# Nanobody variants against Immunity protein 40

Target, Immunity protein 40 from Rhodanobacteraceae: MSLPSPFLNWVRHRGVSVMDAFGTEDVALDAEDAIEAAQLLADTGVAVLGGDVFFRTAQGFELAYANWCSNPRPGENAAAYAARSIRETCDYIRDFPIRPDRTAIFALVVSEVF

Starting nanobody, numbered sequentially along its chain: AVQLQASGGGFVQPGGSLRLSCAASGFTFRRSAIGWFRQAPGKEREFVSAIIVMVGLTYYADSVKGRFTISRDNSKNTVYLQMNSLRAEDTATYYCARSANTYIYGIPPPDTYGVWGQGTQVTVSS

Here is the predicted structure of the unmutated complex.
């Protein structure tokens, strides 16, 4: 069992924990770092299944009430699904609206696919 | 925090059916992988089935493929295990467990699950 070391190291280095604010066990990354994290999974057999968006504000963390997922398609092989999931994640993050009073941060959910 | 409650066990004749439920409490259900495991007396706990809640990907041990179906109901934060064509060797205590959201694996070993429910007994006998 292992996720790619470059991905794990990046998330550990760049991520912020949202555990105490929302009771989640995940870390979140700003847009640039989340896109890098997703791209580090390219060609590794790991898909980005989806994720959740939070806001970092002067007062702490808030829910953005936004999320995405990439559903597997009938007949789609694992490599094609993984590649599409990364592309859709990066597109979602790039298209997410920028707000001057808060920073969007993104928690990825990933899985090996066969 | 996160709690799991397994239920639905009972006594059934060979060839019969049961449906187990695993109710989760907590806002992290969507981000979870939920697994079913079983343990017969004197044996090691073994993997039965898992579902990745966010996208509905499912995994089964070879011994149960075609007979068991795992599913989810996101509105109730509940995972189900439909067990058909039950056999004597399916007799065990069944447990549900939740894995960490960031590190979801296809068929994770039991020691990678951080939250476990109480077991429910399934007995298949003539």
């Amino acid at each position: 069992m292992s996720l790619p070391s470059p991905f794990l190291n990046w998330v550990r280095h760049r991520g912020v924990s949202v555990m105490d604010a929302f009771g989640t066990e995940d870390v979140a990354l700003d847009a640039e770092d989340a896109i890098e994290a997703a791209q580090l999974l390219a060609d590794t057999g790991v898909a980005v299944l989806g994720g959740d968006v939070f806001f970092r504000t002067a007062q702490g963390f808030e829910l953005a009430y936004a999320n995405w997922c990439s559903n597997p398609r009938p007949g789609e092989n694992a490599a094609a699904y993984a590649a599409r999931s990364i592309r859709e994640t990066c597109d979602y993050i790039r298209d997410f609206p920028i707000r001057p009073d808060r920073t969007a941060i993104f928690a990825l959910v990933v899985s090996e696919v066969f | 925090a996160v709690q799991l409650q397994a239920s639905g066990g009972g006594f059934v004749q060979p060839g019969g059916s049961l449906r187990l439920s695993c109710a989760a409490s907590g806002f992290t259900f969507r981000r979870s992988a939920i697994g079913w495991f079983r343990q017969a007396p004197g044996k090691e706990r073994e993997f039965v089935s898992a579902i990745i809640v966010m996208v509905g990907l499912t995994y089964y041990a070879d011994s149960v493929k075609g007979r068991f179906t795992i599913s989810r109901d996101n509105s109730k934060n509940t995972v189900y295990l439909q067990m058909n064509s039950l056999r004597a060797e399916d007799t065990a205590t069944y447990y549900c467990a939740r894995s960490a959201n960031t590190y979801i694996y296809g068929i994770p070993p039991p020691d990678t699950y951080g939250v476990w429910g109480q077991g429910t007994q399934v007995t298949v006998s003539s």

All structures here are computed, and their effects on binding are predicted from scores rather than measured.

## 1. R30G, R31Q

With R30G and R31Q in CDR1, the modelled interface deteriorates sharply from the starting design, which remains the parent. Both arginines form salt bridges with target D52; R31 also pairs with target D26, and R30 hydrogen-bonds to the target backbone at G51 and W68. The variant has no reliable pose, suggesting that this acidic patch anchors the binder.

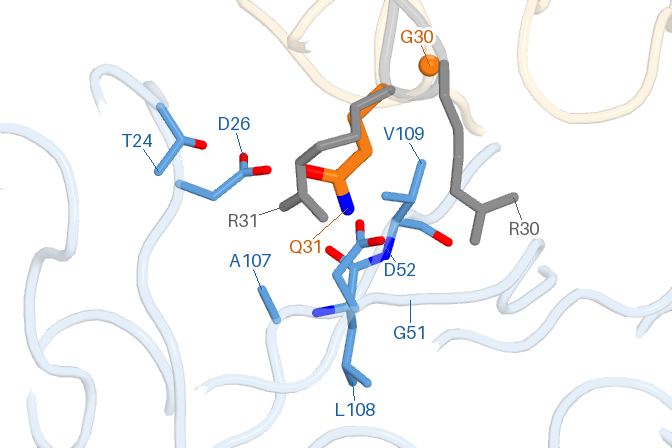
R30G and R31Q laid onto the parent's pose, with old side chains gray, new ones orange, and target residues including D26, G51 and D52 blue. Here and below, any dashes link polar atoms that lie close in one sampled model; the discussion ignores those that don't recur across predictions.

## 2. P110A

P110A in CDR3 leaves the score essentially unchanged and is not kept. Neither proline nor alanine makes steady contact with the target, which probably explains the tolerance.

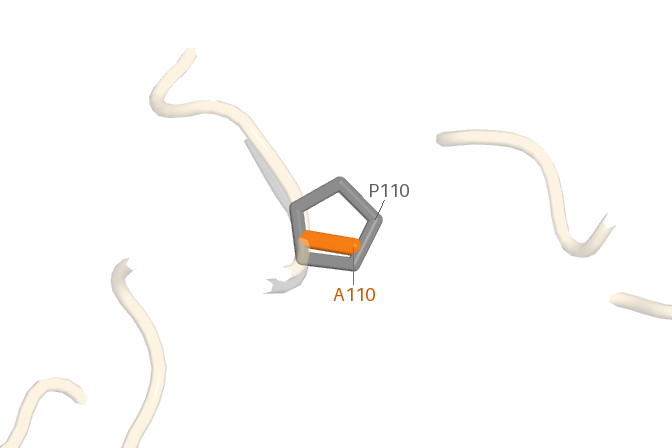
P110A, with no target residue near enough to draw.

## 3. R31Y, T102S, Y103Q, Y105A

The variant combining R31Y, T102S, Y103Q and Y105A is far inferior by the score and is dropped. In the parent's CDR3, T102 hydrogen-bonds to target D26, Y103 rests against target L3 and L8, and Y105 meets target S2. The variant cannot be placed with confidence. Removing the binder's R31 salt bridges is a plausible cause, but no mutation is isolated.

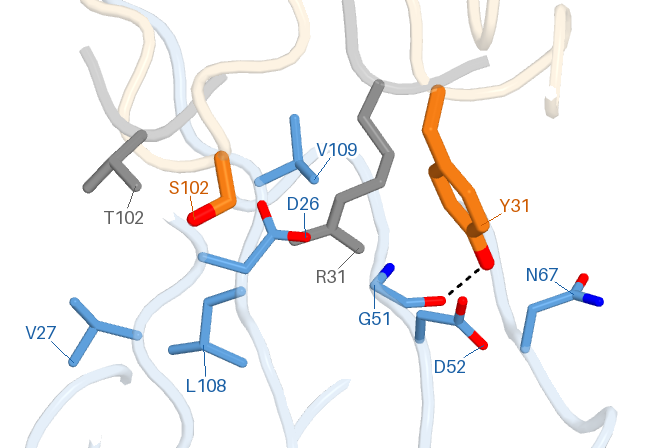
R31Y and T102S near target D26, D52 and V109.

## 4. Y105V, G106N

Y105V and G106N in CDR3 improve the modelled interface, and this variant becomes the parent. Where the tyrosine touched target S2, valine lies against target V109 and makes backbone hydrogen bonds to V110 and S111. Binder position 106 stays peripheral, brushing target E112 instead of F114. The gain may come from pairing CDR3 with the target strand, a geometry that suits β-branched valine, though either mutation could contribute.

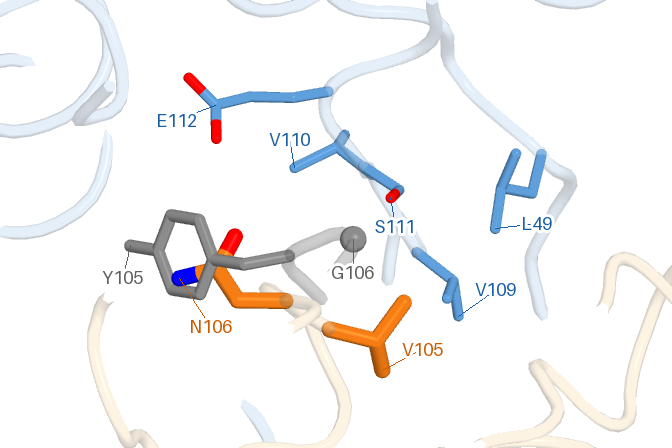
Y105V and G106N beside target V109 to E112, with the old binder laid onto the new pose.

## 5. F27Y, V55Y

After F27Y and V55Y, the modelled interface deteriorates severely, so the parent stands. Its F27 in CDR1 contacts target F22, while V55 in CDR2 fits against target L49 and P72. No dependable pose emerges for the variant. Tyrosine may be too bulky for the valine's site, but the two effects cannot be separated.

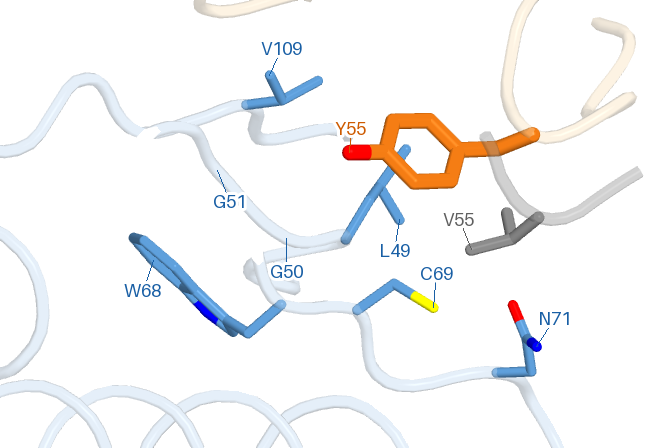
V55Y near target L49, C69 and N71.

## 6. F27W, T28M

F27W with T28M scores about level with the parent and is not carried forward. The old CDR1 residues lie by target F22, the threonine only grazing it. Both replacements reach target T24, and tryptophan also meets target F54, apparently an even trade.

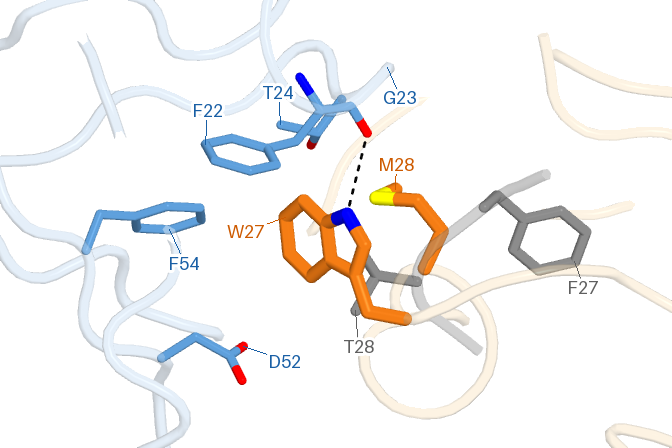
F27W and T28M near target F22, T24 and F54, with the old binder laid onto the new pose.

## 7. M54R, V105H

Pairing M54R with V105H gives a much inferior score, and both are discarded. The parent's M54 in CDR2 covers a largely nonpolar patch of target L49, G50, C69 and V109, and its V105 adjoins the same target valine. The variant finds no convincing pose. Burying arginine's charge there would probably be costly, although histidine could also disturb the strand pairing.

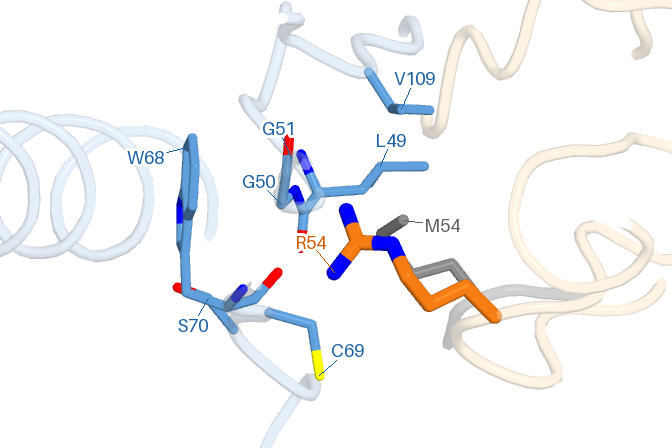
M54R laid onto the parent's pose among target L49, G50, C69 and V109.

## 8. R30N

R30N alone makes the modelled interface deteriorate steeply and is rejected. Arginine bridges to target D52, lies along N67 and hydrogen-bonds to the backbone of G51 and W68. With asparagine the pose is uncertain, presumably because a short, neutral amide supplies neither the reach nor the charge.

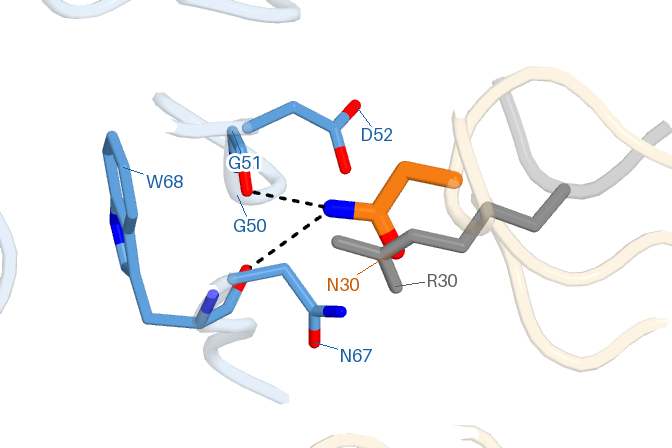
R30N near target G51, D52, N67 and W68.

## 9. S32A, M54I, L57I, P108R

Together, S32A, M54I, L57I and P108R are superior by the score and define the next parent. In CDR2, I54 retains methionine's contacts with target L49, G50, C69 and V109, and I57 retains target P72. Binder positions 32 and 108 make no steady contact before or after.

Elsewhere, binder V55 gains target C69, and binder T102 gains target V109 and a backbone hydrogen bond with V110. Binder F27 loosens from target F22, and binder R31 loses a hydrogen bond to the target's A107 backbone. The loops may be seated better overall, but no single mutation can take the credit.

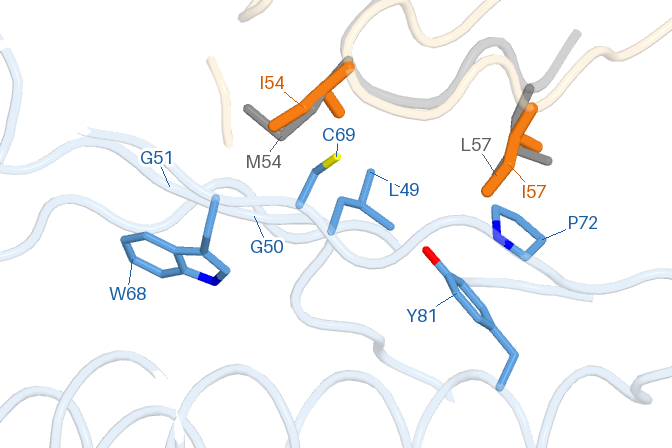
M54I and L57I near target L49, G50, C69 and P72.

## 10. I54F

Under I54F the modelled interface deteriorates greatly, so isoleucine stays. The ring keeps target L49, G50 and C69 and reaches G51 and W68, but gives up V109. Meanwhile binder R30 loses its hydrogen bonds to those same G51 and W68, and binder V55 loses target C69. The larger side chain appears to crowd the neighbouring arginine anchor.

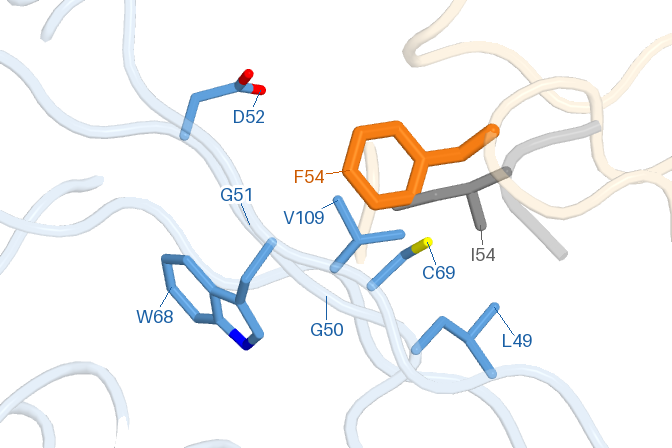
I54F among target L49, G51, W68, C69 and V109.

## 11. F29L, Y103I

F29L plus Y103I is inferior by the score and is set aside. Binder position 29 has no steady contact either way. Y103 spans target L3, F7 and V110, whereas isoleucine reaches only L3. Binder T102 and I104 also lose backbone hydrogen bonds to target V110 and E112, respectively. The aromatic ring may help hold CDR3 along the strand, though an indirect effect of F29L remains possible.

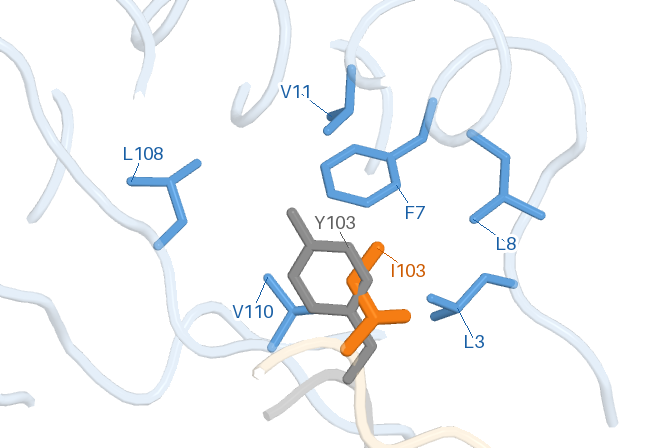
Y103I near target L3, F7 and V110.

## 12. I54N, Y103V

I54N and Y103V cause a large deterioration of the modelled interface, and neither is kept. The parent's residues occupy separate nonpolar patches, around target L49 and target F7. The variant has no trustworthy pose. Asparagine brings polarity to the first patch and valine offers less surface to the second, so either or both could be responsible.

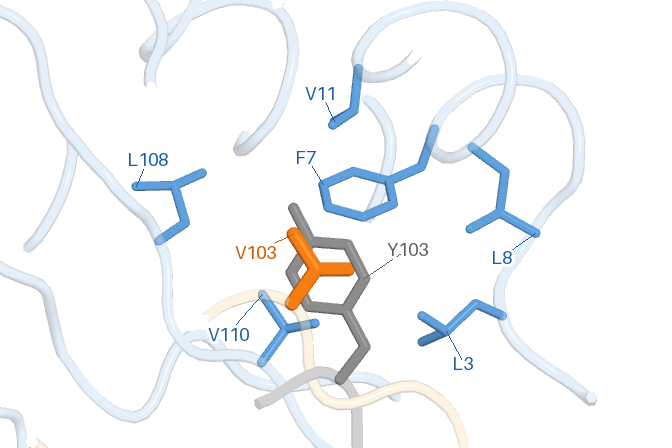
Y103V near target L3, F7, V11 and V110.

## 13. T28E

By the score, T28E in CDR1 is far inferior, and the parent is retained. Threonine hydrogen-bonds to target D20; glutamate instead leans on target T24, and binder V55 loses target C69. Repulsion from this acidic part of the target is a likely cause, since neutral methionine was tolerated alongside F27W in an earlier parent.

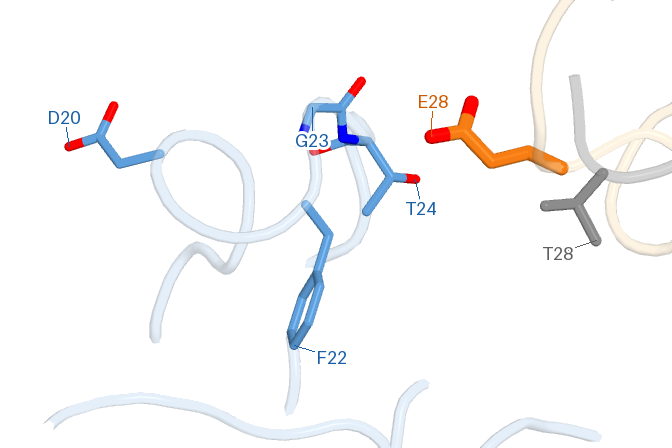
T28E near target D20, F22 and T24.

## 14. I54T

The modelled interface deteriorates heavily with I54T, which is dropped. Isoleucine covers target L49, G50, C69 and V109, while the threonine variant cannot be placed reliably. Both residues are β-branched, so branching alone seems insufficient: the patch probably needs more nonpolar surface and has no good partner for a hydroxyl.

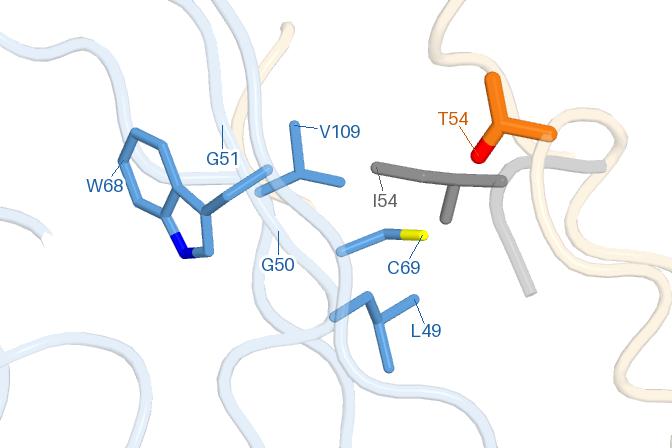
I54T among target L49, G50, C69 and V109.

## 15. F27H

F27H scores as inferior to the parent and is not adopted. Phenylalanine only skims target F22, and histidine makes no steady contact. Farther away, binder V55 loses target C69, and binder I104 loses target S111 and its backbone bond to E112. The local contacts explain little; a shift in the binder's seating is possible.

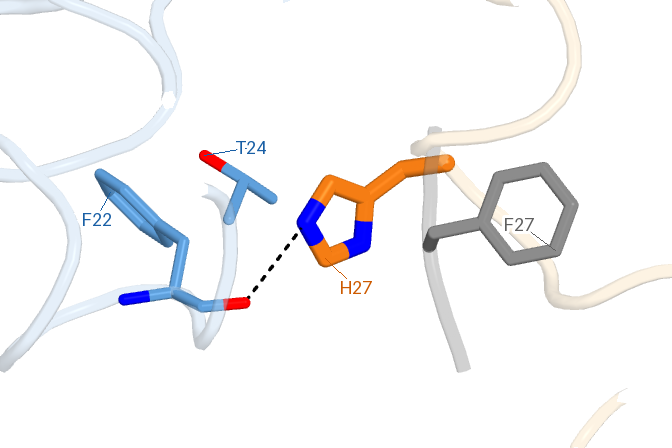
F27H near target F22 and T24, with the old binder laid onto the new pose.

## 16. G26D, F27I, T28N, V55N

G26D, F27I, T28N and V55N yield a far inferior score, leaving the parent in place. The mutated CDR1 positions lose their light touch on target F22 and the hydrogen bond to D20. Binder N55 keeps target L49 and hydrogen-bonds to target Y81 and the S70 backbone, but both it and binder I54 lose target C69. The new polar bonds apparently fail to offset the losses, and the added negative charge may also hurt.

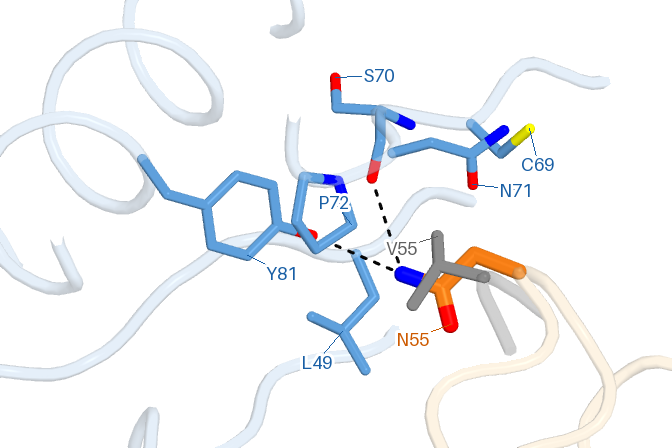
V55N near target L49, C69, S70 and Y81.

## 17. S99Y

With S99Y in CDR3, the modelled interface improves, and the mutation is kept. Neither residue steadily touches the target, and binder I104 loses a backbone hydrogen bond to target S111, so the contacts do not explain the gain.

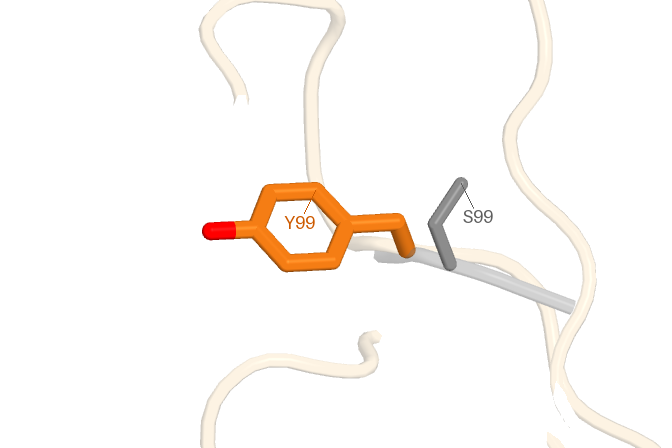
S99Y, with no target residue near enough to draw.

## Final design

The best design is variant 17, far superior to the start by the score and with a confidently predicted interface. It carries S32A, M54I, L57I, S99Y, Y105V, G106N and P108R.

Final sequence: AVQLQASGGGFVQPGGSLRLSCAASGFTFRRAAIGWFRQAPGKEREFVSAIIVIVGITYYADSVKGRFTISRDNSKNTVYLQMNSLRAEDTATYYCARYANTYIVNIRPPDTYGVWGQGTQVTVSS

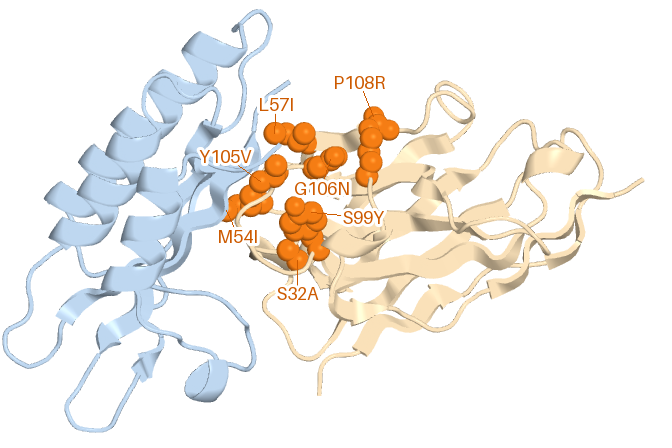
The final complex, with the target pale blue, the binder pale orange and side chains that differ from the start as orange spheres.

## What the predictions favor

In CDR1, the predictions favor arginines at 30 and 31, facing target D52 and D26. The evidence is clearest for R30, which was replaced on its own. Binder R98 in CDR3 extends this charge pairing to target E25.

In CDR2, they favor a medium-sized nonpolar residue at 54, isoleucine or methionine, over target L49, G50, C69 and V109. Aliphatic residues at binder 52, 55 and 57 continue the cover from target L49 to P72.

In CDR3, they favor a backbone that pairs with target V110 and E112, as binder T102 and I104 do, and an aromatic residue at 103 against target L3, F7 and V11. Binder V105 ends up by the target's N-terminus, so strand pairing seems to matter more than which residue provides it.

The predictions argue against shortening and neutralizing binder R30, an acid at 28, histidine at 27, and an aromatic or polar residue at 54. Smaller residues at 103 and bulky or polar ones at 55 also look unfavorable, though these appear only alongside other mutations.